A lone tryptophan near the C-terminal end of the target dominated this site: a broad aromatic surface that the binder met with framework, CDR2 and CDR3 residues at once. The target was the Type I restriction enzyme R protein N-terminal domain-containing protein from Pseudomonadota, and the binder was a nanobody. The structures and every reported effect on binding were computed, not measured at the bench.

Target sequence: MSESIGGTLNSVTTQQQEPEPAIALVRLLQQHRFDLSTEKHLQAEIEDVLLKAGITFEREKRLSAGDIPDFLVAGGVVVECKIRDKSRKIEVFKQLQRYAQHPSVSAIVLASNMAMGLPPDINGKPVYAASLSRGWI

Starting binder sequence: QVKLEESGGGLVQAGGSLRLSCAASGRTDIIFKNGWFRQTPGKERELVAAISVSGSYTHYADSVKGRFTISRDNAKSTVYLQMNSLKPEDTAVYYCAADGGIGSDDYWGPGTQVTVSS

Computed backbone of the complex, before any changes:
């Protein structure tokens, strides 16, 4: 039925606000450590985390010609992977802005080790940073 | 909660091969990835190879690429390190490791000595 976790605003009794899927994803990702040497390796390990957790997603689904998120998790949550010093912050932000334009996107998670500020939403879609920890590599 | 035990170490001539095994028992369902580390006296333990629980991702230290192969058999909860073209520089205690995923605990075996004679 519901997986209850705090993370959403106030609630009313029976119409209880469940934790947003995006918040649950951020918490899950931050509980793991990852290979942060390349985006390819990071994506592979995030995929393993999602599979082990039983989370449904699509890899690299084309939303449009230039908008291909690394992961589109069921419910419309984008997970985009970035490694510090591999992309410019402004280009990352522009990419998230493009994803936020799509009706199929409900929330955005930036999974990264970048020290990057994000607004709380873009185009009415909540935006979260999952600050990843480096594992053995 | 996860117990690891290595086997297969020993003495081998340079150019030879050895296959290390690491048997996991206990809460093996929590393992996110496995690896092999090695350590020589006076040096820090270094990662040699790692493999994800699915087997879809592997990593090798530059010093062993092309010579060592990590693999796993999930039915036996066992991880292997095939070491070919061994060099005296490969002499070390080899440790099996597991990353417990959630909680980020590392689990370690007691180690097995590999000695490569010239």
């Amino acid at each position: 039925m519901s997986e209850s976790i705090g993370g959403t605003l106030n609630s009313v009794t029976t119409q209880q606000q469940e934790p947003e899927p995006a918040i649950a994803l951020v918490r899950l990702l931050q509980q793991h450590r990852f290979d942060l040497s390349t985006e390819k390796h990071l994506q592979a390990e995030i995929e393993d985390v999602l599979l082990k957790a039983g989370i449904t997603f699509e890899r690299e689904k084309r939303l449009s010609a230039g908008d291909i998120p690394d992961f589109l998790v069921a419910g419309g949550v984008v997970v985009e992977c970035k490694i510090r010093d591999k992309s410019r912050k402004i280009e990352v932000f522009k990419q998230l802005q493009r994803y936020a334009q799509h009706p199929s996107v409900s929330a955005i998670v930036l999974a990264s080790n970048m020290a990057m500020g994000l607004p709380p939403d873009i185009n009415g879609k909540p935006v979260y940073a999952a600050s990843l920890s480096r594992g053995w590599i | 909660q996860v117990k690891l035990e290595e086997s297969g170490g020993g003495l081998v001539q340079a150019g030879g091969s050895l296959r290390l095994s690491c048997a996991a028992s206990g809460r093996t369902d929590i393992i996110f990835k496995n690896g092999w580390f090695r350590q020589t006296p006076g040096k820090e333990r270094e990662l040699v190879a790692a493999i994800s629980v699915s087997g879809s991702y592997t990593h090798y230290a530059d010093s062993v690429k092309g010579r060592f192969t990590i693999s796993r058999d999930n039915a036996k909860s066992t991880v292997y390190l095939q070491m070919n073209s061994l060099k005296p520089e490969d002499t070390a205690v080899y440790y099996c490791a597991a990353d417990g995923g959630i909680g980020s605990d590392d689990y370690w075996g007691p180690g097995t000595q590999v000695t490569v004679s010239s």

Residues were numbered sequentially along each chain. The tryptophan was W136 of the target. In the starting model, binder F37, L47, A50 and A97 lay against it. Beside it, target R33 formed salt bridges with binder D99 and D106, while binder K33 paired with target E45. Farther along the target's helix, D48 took a hydrogen bond from CDR2. "The template" below means the best design so far.

### Mutant 1: I30->S

I30, in CDR1, had no steady contact with the target. Scored the I30->S variant; predicted beneficial, so it became the template. S30 made no steady contact either. Elsewhere, binder K33 gained a hydrogen bond to the backbone of target R33, and S52 and V53 gained contacts with target D48. A polar serine may simply suit an exposed spot better than a greasy isoleucine.

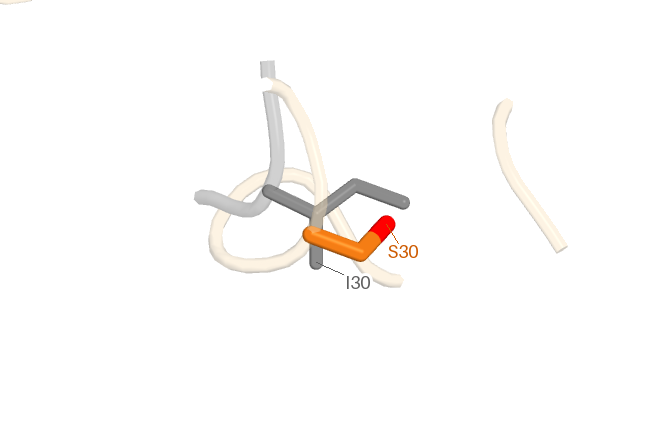
Close-up of I30->S, old side chain gray and new one orange, with no target residue (blue) close enough to be drawn. Here and below, any dashes link polar atoms that lie close in one sampled model; a bond that most other predictions lack is treated as absent in the text.

### Mutant 2: N34->M

N34, in CDR1, only skimmed target W136. The N34->M variant's grip on the target was predicted to be much looser than before, and the template stayed. M34 skimmed W136 just as lightly, but the side-chain hydrogen bonds from binder K33 and S56 to the backbones of target R33 and A44 were gone. The direct contact explains nothing here; losing asparagine's polar amide may have disturbed the loop itself.

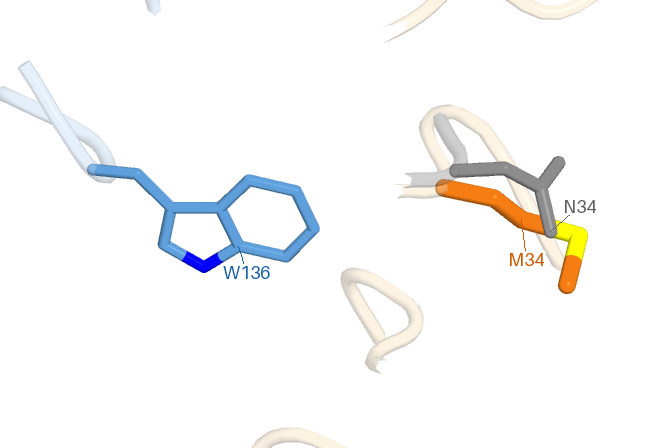
Close-up of N34->M beside target W136.

### Mutant 3: G35->N and S56->M

G35, in CDR1, grazed target W136. The side chain of S56, in CDR2, hydrogen-bonded to the backbone of target A44. The G35->N, S56->M variant of the binder was predicted to lose a great deal of affinity, so the template was kept. N35 had no steady contact, and M56 lay on target E47. Binder K33 and L47 also lost their contact with W136. Methionine cannot replace serine's hydroxyl, which may be part of the cost, but the two mutations were not separated.

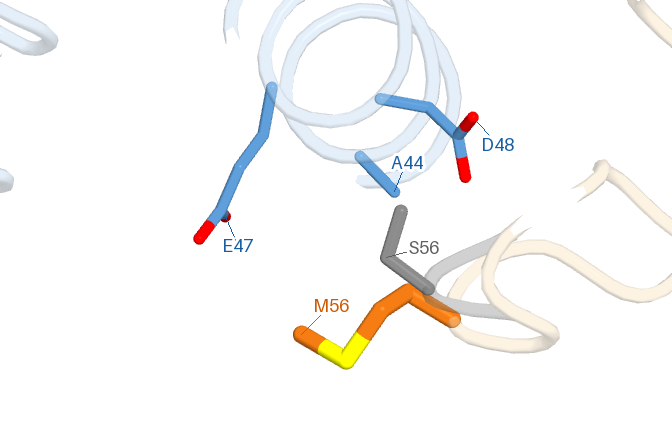
Close-up of S56->M with target A44, E47 and D48.

### Mutant 4: N34->D and D106->E

N34 skimmed target W136, while D106, in CDR3, touched W136, hydrogen-bonded to it and formed a salt bridge with target R33. Adding N34->D and D106->E to the binder should make binding much weaker, by prediction; the template stayed. E106 kept W136 but lost the salt bridge, and D34 still only skimmed W136. Glutamate has the same charge on a longer arm, so length may matter at 106, though N34->D could share the blame.

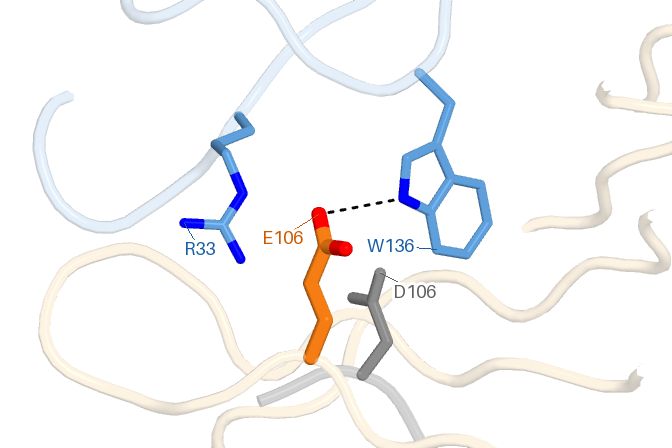
Close-up of D106->E with target R33 and W136.

### Mutant 5: I102->F

I102, in CDR3, paired backbone to backbone with target Q31 and rested on Q31, H32 and R33. Scored the I102->F variant; predicted detrimental, and the template was unchanged. F102 kept the backbone pairing and reached target L28, but left R33. Binder K33, S52 and V53 lost contacts with target R33 or D48. The bulkier ring may have shifted the binder enough to cost those contacts.

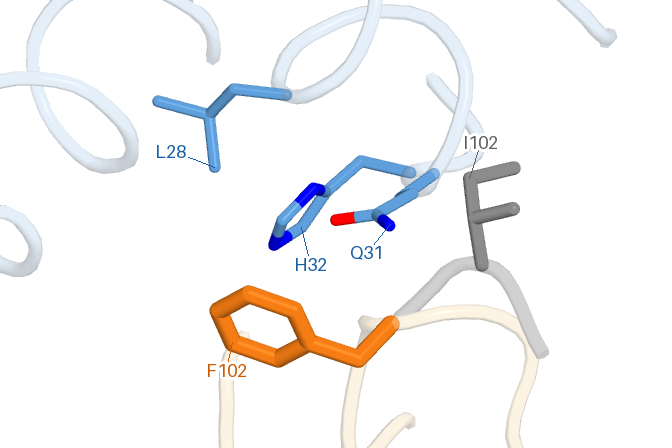
Close-up of I102->F with target L28, Q31 and H32, the old binder laid onto the new pose.

### Mutant 6: F32->M and S54->T

F32, in CDR1, lay on target H32 and K52. S54, in CDR2, hydrogen-bonded to target D48 through both backbone and side chain. The F32->M, S54->T variant's grip on the target was predicted to be looser than before, so the template stayed. T54 kept both bonds and added contact with D48, while M32 spread over H32, D48, V49 and K52. Binder K33 and V53 lost hydrogen bonds. More contact at the mutated positions did not help, and the contacts do not show which mutation was at fault.

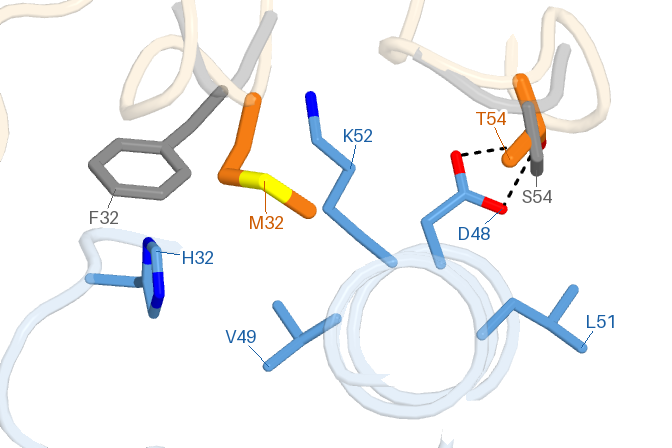
Close-up of F32->M and S54->T with target H32, D48, V49, L51 and K52.

### Mutant 7: S54->R

S54 again held target D48 with its two hydrogen bonds. The S54->R variant of the binder was predicted to lose a great deal of affinity, and the template was kept. R54 lay across target D48 and L51 but made neither bond, and no salt bridge to D48 appeared in their place. Arginine's bulk probably cost more than its positive charge returned.

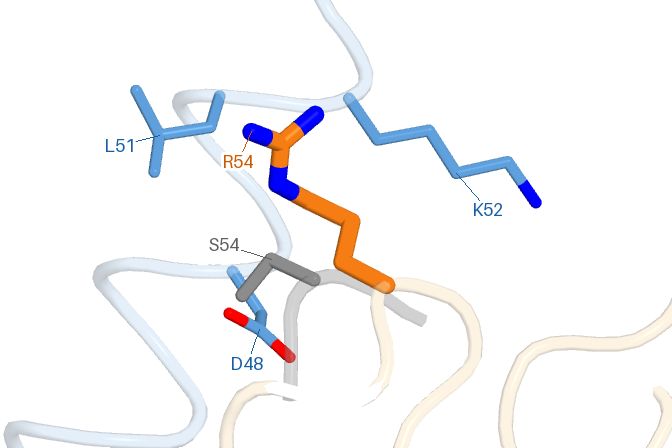
Close-up of S54->R with target D48, L51 and K52.

### Mutant 8: G35->P and S56->Y

G35 grazed target W136, and S56 hydrogen-bonded to the backbone of A44. Adding G35->P and S56->Y to the binder should make binding much weaker, by prediction; the template stayed. P35 now rested on W136, and Y56 on target E47 and L51, yet binder L47 and A50 lost W136. The larger side chains may have crowded out better-placed neighbors, though either mutation could be responsible.

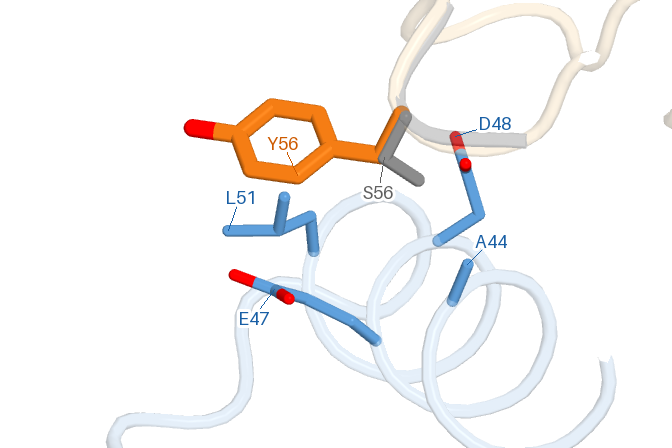
Close-up of S56->Y with target A44, E47, D48 and L51.

### Mutant 9: G101->L and I102->Q

G101, in CDR3, brushed target Q31 and R33, next to I102 on Q31, H32 and R33. Scored the G101->L, I102->Q variant; predicted detrimental, so the template was unchanged. L101 gained a backbone hydrogen bond to R33, and Q102 one to target S133, but Q102 no longer touched H32 or R33. Polar glutamine may be a poor trade for isoleucine's greasy contact, although G101->L came with it.

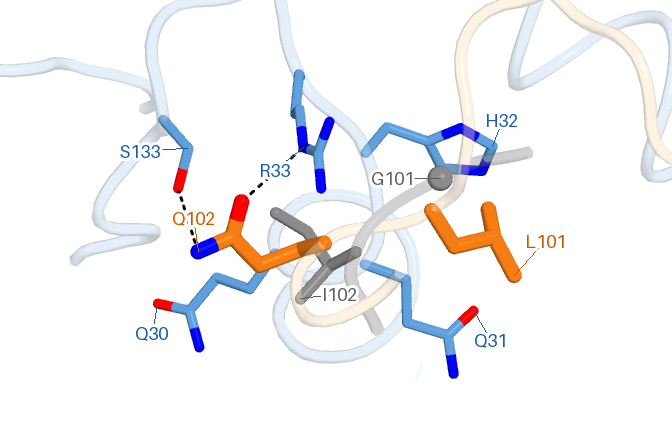
Close-up of G101->L and I102->Q with target Q30, Q31, H32, R33 and S133.

### Mutant 10: T58->I and I102->V

T58, in CDR2, brushed target H41, and I102 held its usual place on Q31, H32 and R33. The T58->I, I102->V variant's grip on the target was predicted to be tighter than before, and it became the template. V102 kept the backbone pairing and its contact with Q31 and H32, while I58 had no steady contact. In CDR2, S54 reached target L51 and S56 gained a hydrogen bond to the backbone of D48. Valine is smaller but still greasy, which may suit this spot; how much T58->I contributed is unknown.

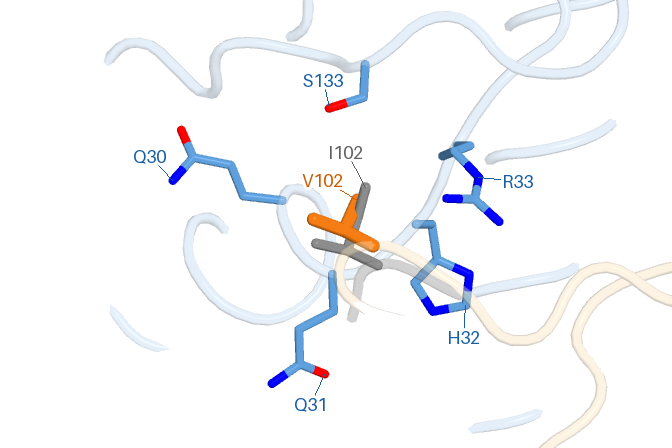
Close-up of I102->V with target Q30, Q31, H32, R33 and S133.

### Mutant 11: N34->M and S104->P

N34 skimmed target W136, and S104, in CDR3, gave a backbone hydrogen bond to target R33. The N34->M, S104->P variant of the binder was predicted to lose a great deal of affinity, so the template stayed. P104 lost the bond and merely brushed R33. Proline's backbone is poorer at hydrogen bonding, a likely part of the cost, but N34->M had already looked very costly alone.

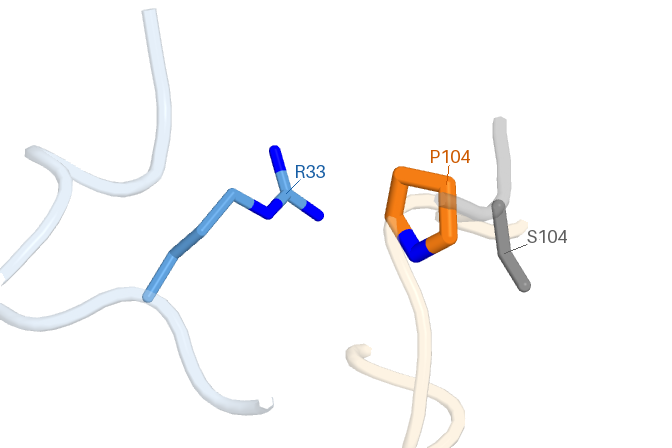
Close-up of S104->P with target R33.

### Mutant 12: F32->W and Y57->I

F32 lay on target H32. Y57, in CDR2, hydrogen-bonded to target D35 and covered H41, A44 and E45. Adding F32->W and Y57->I to the binder should make binding much weaker, by prediction; the template was kept. W32 moved onto F34, E45, V49 and K52, while I57 kept only A44 and E45. Isoleucine lacks tyrosine's hydroxyl, so losing D35 may have hurt, but the larger W32 may have too.

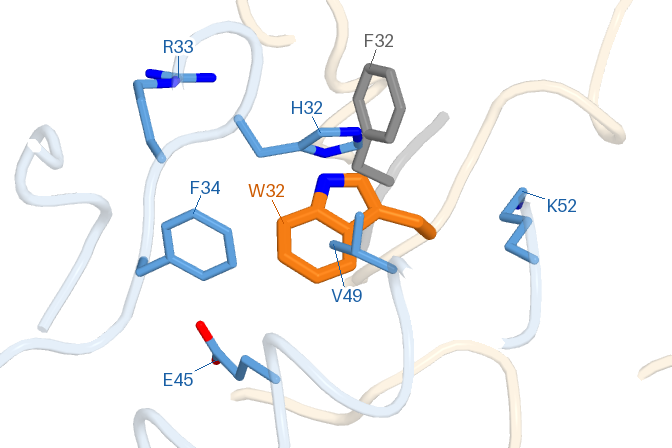
Close-up of F32->W with target H32, R33, F34, E45, V49 and K52.

### Mutant 13: N34->D and A50->L

N34 skimmed target W136, and A50, in CDR2, lay flat against it. Scored the N34->D, A50->L variant; predicted strongly detrimental, and the template stayed. L50 added contact with target I137, but binder L47 lost W136, and V53 and S54 lost K52 and L51. Leucine may be too large for the space alanine filled, with N34->D an equally open suspect.

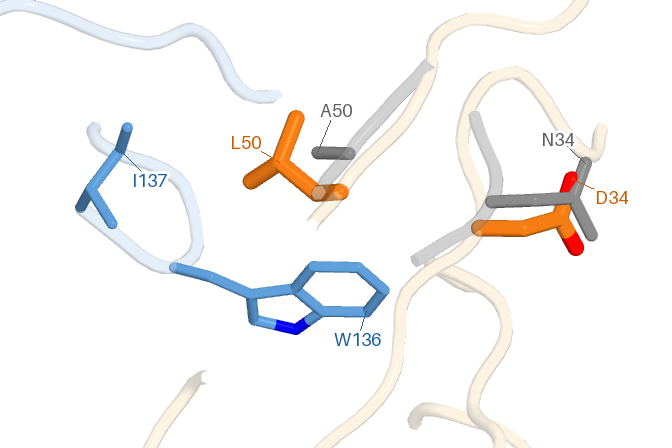
Close-up of N34->D and A50->L with target W136 and I137.

### Mutant 14: D99->Y

D99, in CDR3, formed a salt bridge with target R33 and touched W136. The D99->Y variant's grip on the target was predicted to be about the same as before, so the template was not replaced. Y99 hydrogen-bonded to target H32 and to the backbone of R33, and rested on R33 and W136. Tyrosine's hydroxyl and ring may have made up for the lost charge.

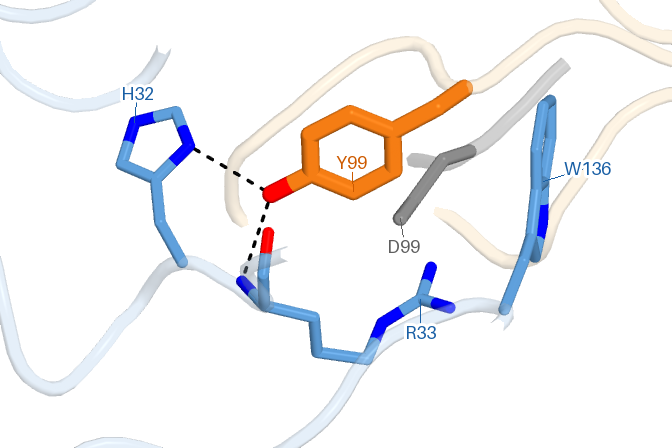
Close-up of D99->Y with target H32, R33 and W136.

### Mutant 15: S52->G and S54->T

S52 and S54, both in CDR2, hydrogen-bonded to target D48, and S54 also touched L51. The S52->G, S54->T variant of the binder was predicted to gain affinity, and it became the template. G52 only grazed D48, but T54 kept both hydrogen bonds and spread over D48, L51 and K52. The backbones of G55 and S56 also bonded to D48. Threonine keeps serine's hydroxyl and adds a methyl group, a plausible gain, though S52->G may have mattered as much.

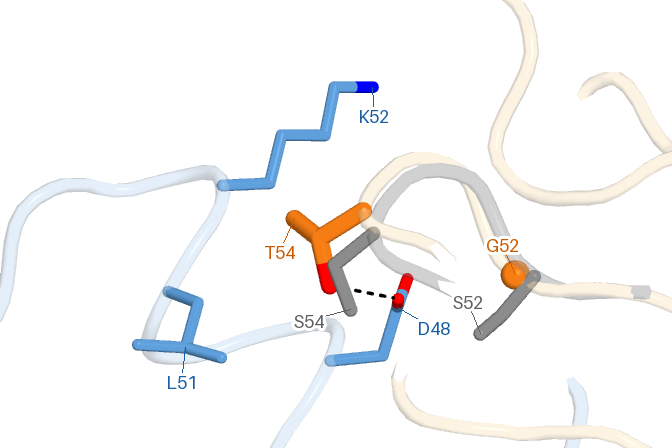
Close-up of S52->G and S54->T with target D48, L51 and K52.

### Mutant 16: N34->M and G52->H

N34 skimmed target W136, and G52 grazed D48. Adding N34->M and G52->H to the binder should make binding much weaker, by prediction; the template stayed. H52 rested on D48, but binder K33 lost target E45 packing and its bond to the R33 backbone, and V53 lost its bond to D48. Histidine's bulk may have disturbed CDR2, though N34->M was again present.

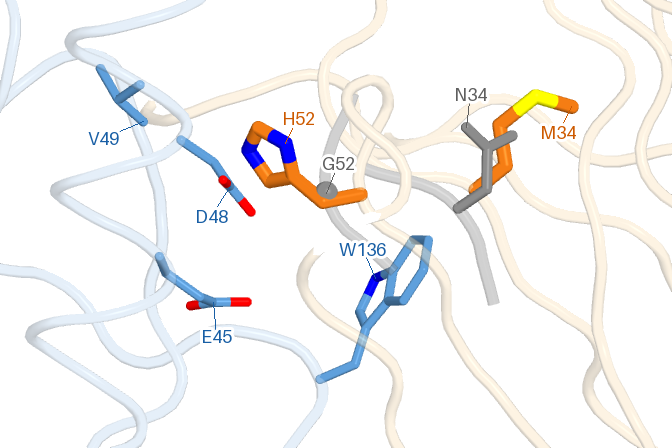
Close-up of N34->M and G52->H with target E45, D48, V49 and W136.

### Mutant 17: N34->W

N34 still only skimmed target W136. Scored the N34->W variant; predicted detrimental, and the template was unchanged. W34 touched W136 no more firmly, while binder H59 lost target H41 and S56 lost a hydrogen bond to the D48 backbone. A large aromatic ring seems no better a substitute for the small amide than methionine was.

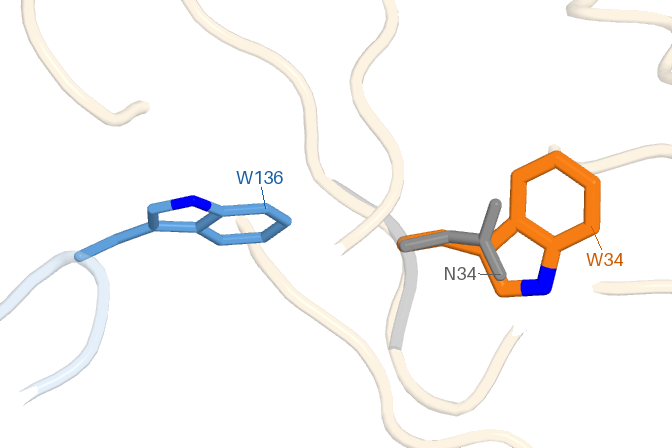
Close-up of N34->W beside target W136.

### Mutant 18: F32->T and S104->T

F32 lay on target H32, and the backbone of S104 bonded to R33. The F32->T, S104->T variant's grip on the target was predicted to be about the same as before, so the template stayed. T32 still touched H32, and T104 kept the backbone bond; only binder K33's packing against E45 was lost. The ring at 32 may add little here.

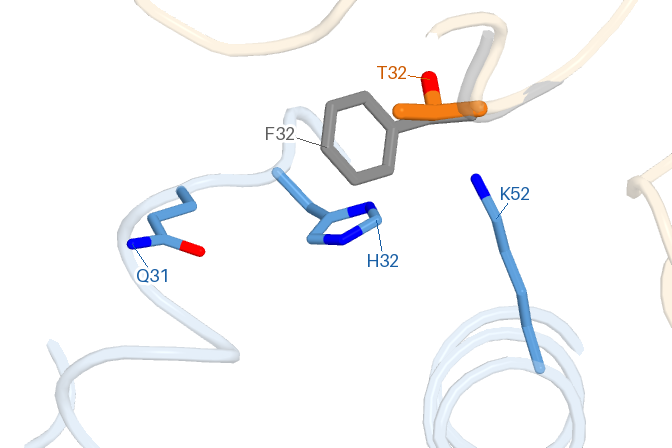
Close-up of F32->T with target Q31, H32 and K52.

### Final design and what this target wants

The overall best was mutant 15, carrying I30->S, S52->G, S54->T, T58->I and I102->V. It was predicted to bind far better than the starting design.

Final binder sequence: QVKLEESGGGLVQAGGSLRLSCAASGRTDSIFKNGWFRQTPGKERELVAAIGVTGSYIHYADSVKGRFTISRDNAKSTVYLQMNSLKPEDTAVYYCAADGGVGSDDYWGPGTQVTVSS

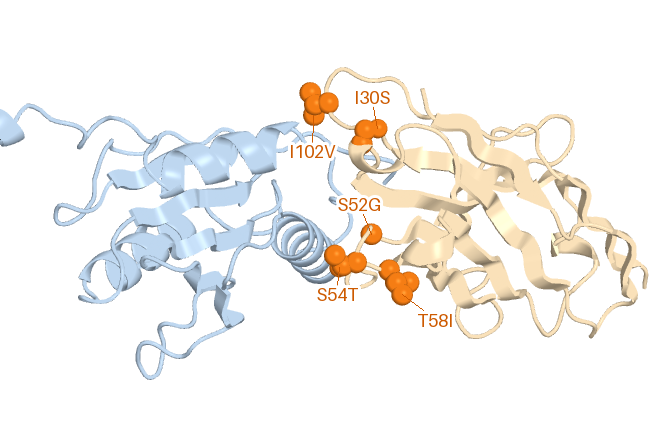
The whole final complex, target pale blue and binder pale orange, with the side chains that differ from the start as orange spheres.

The predictions favor a snug, mostly greasy cover over target W136 from F37, L47, A50 and A97. Alanine looks like the safe choice at 50, since leucine was tried only alongside a change at N34. N34 itself is best left alone: methionine and tryptophan each looked harmful by themselves, and every pair that changed it fared far worse.

Against target D48, CDR2 wants small side chains with hydroxyls. Serine or threonine at 54 keeps the hydrogen bonds, whereas arginine loses them. Serine at 56 and glycine at 52 look preferable to bulky replacements, although those were tested only in pairs. Y57 reaches target D35 and is probably worth keeping.

At 102, a compact greasy residue is favored: phenylalanine looked worse alone, glutamine worse in a pair, and valine came with a gain. Around target R33, D106 is the acid to keep, with some doubt, while tyrosine can stand in for D99. Position 104 tolerates serine or threonine, but proline is a risk. At 32, threonine appeared to serve as well as phenylalanine, so there is little reason to add bulk there.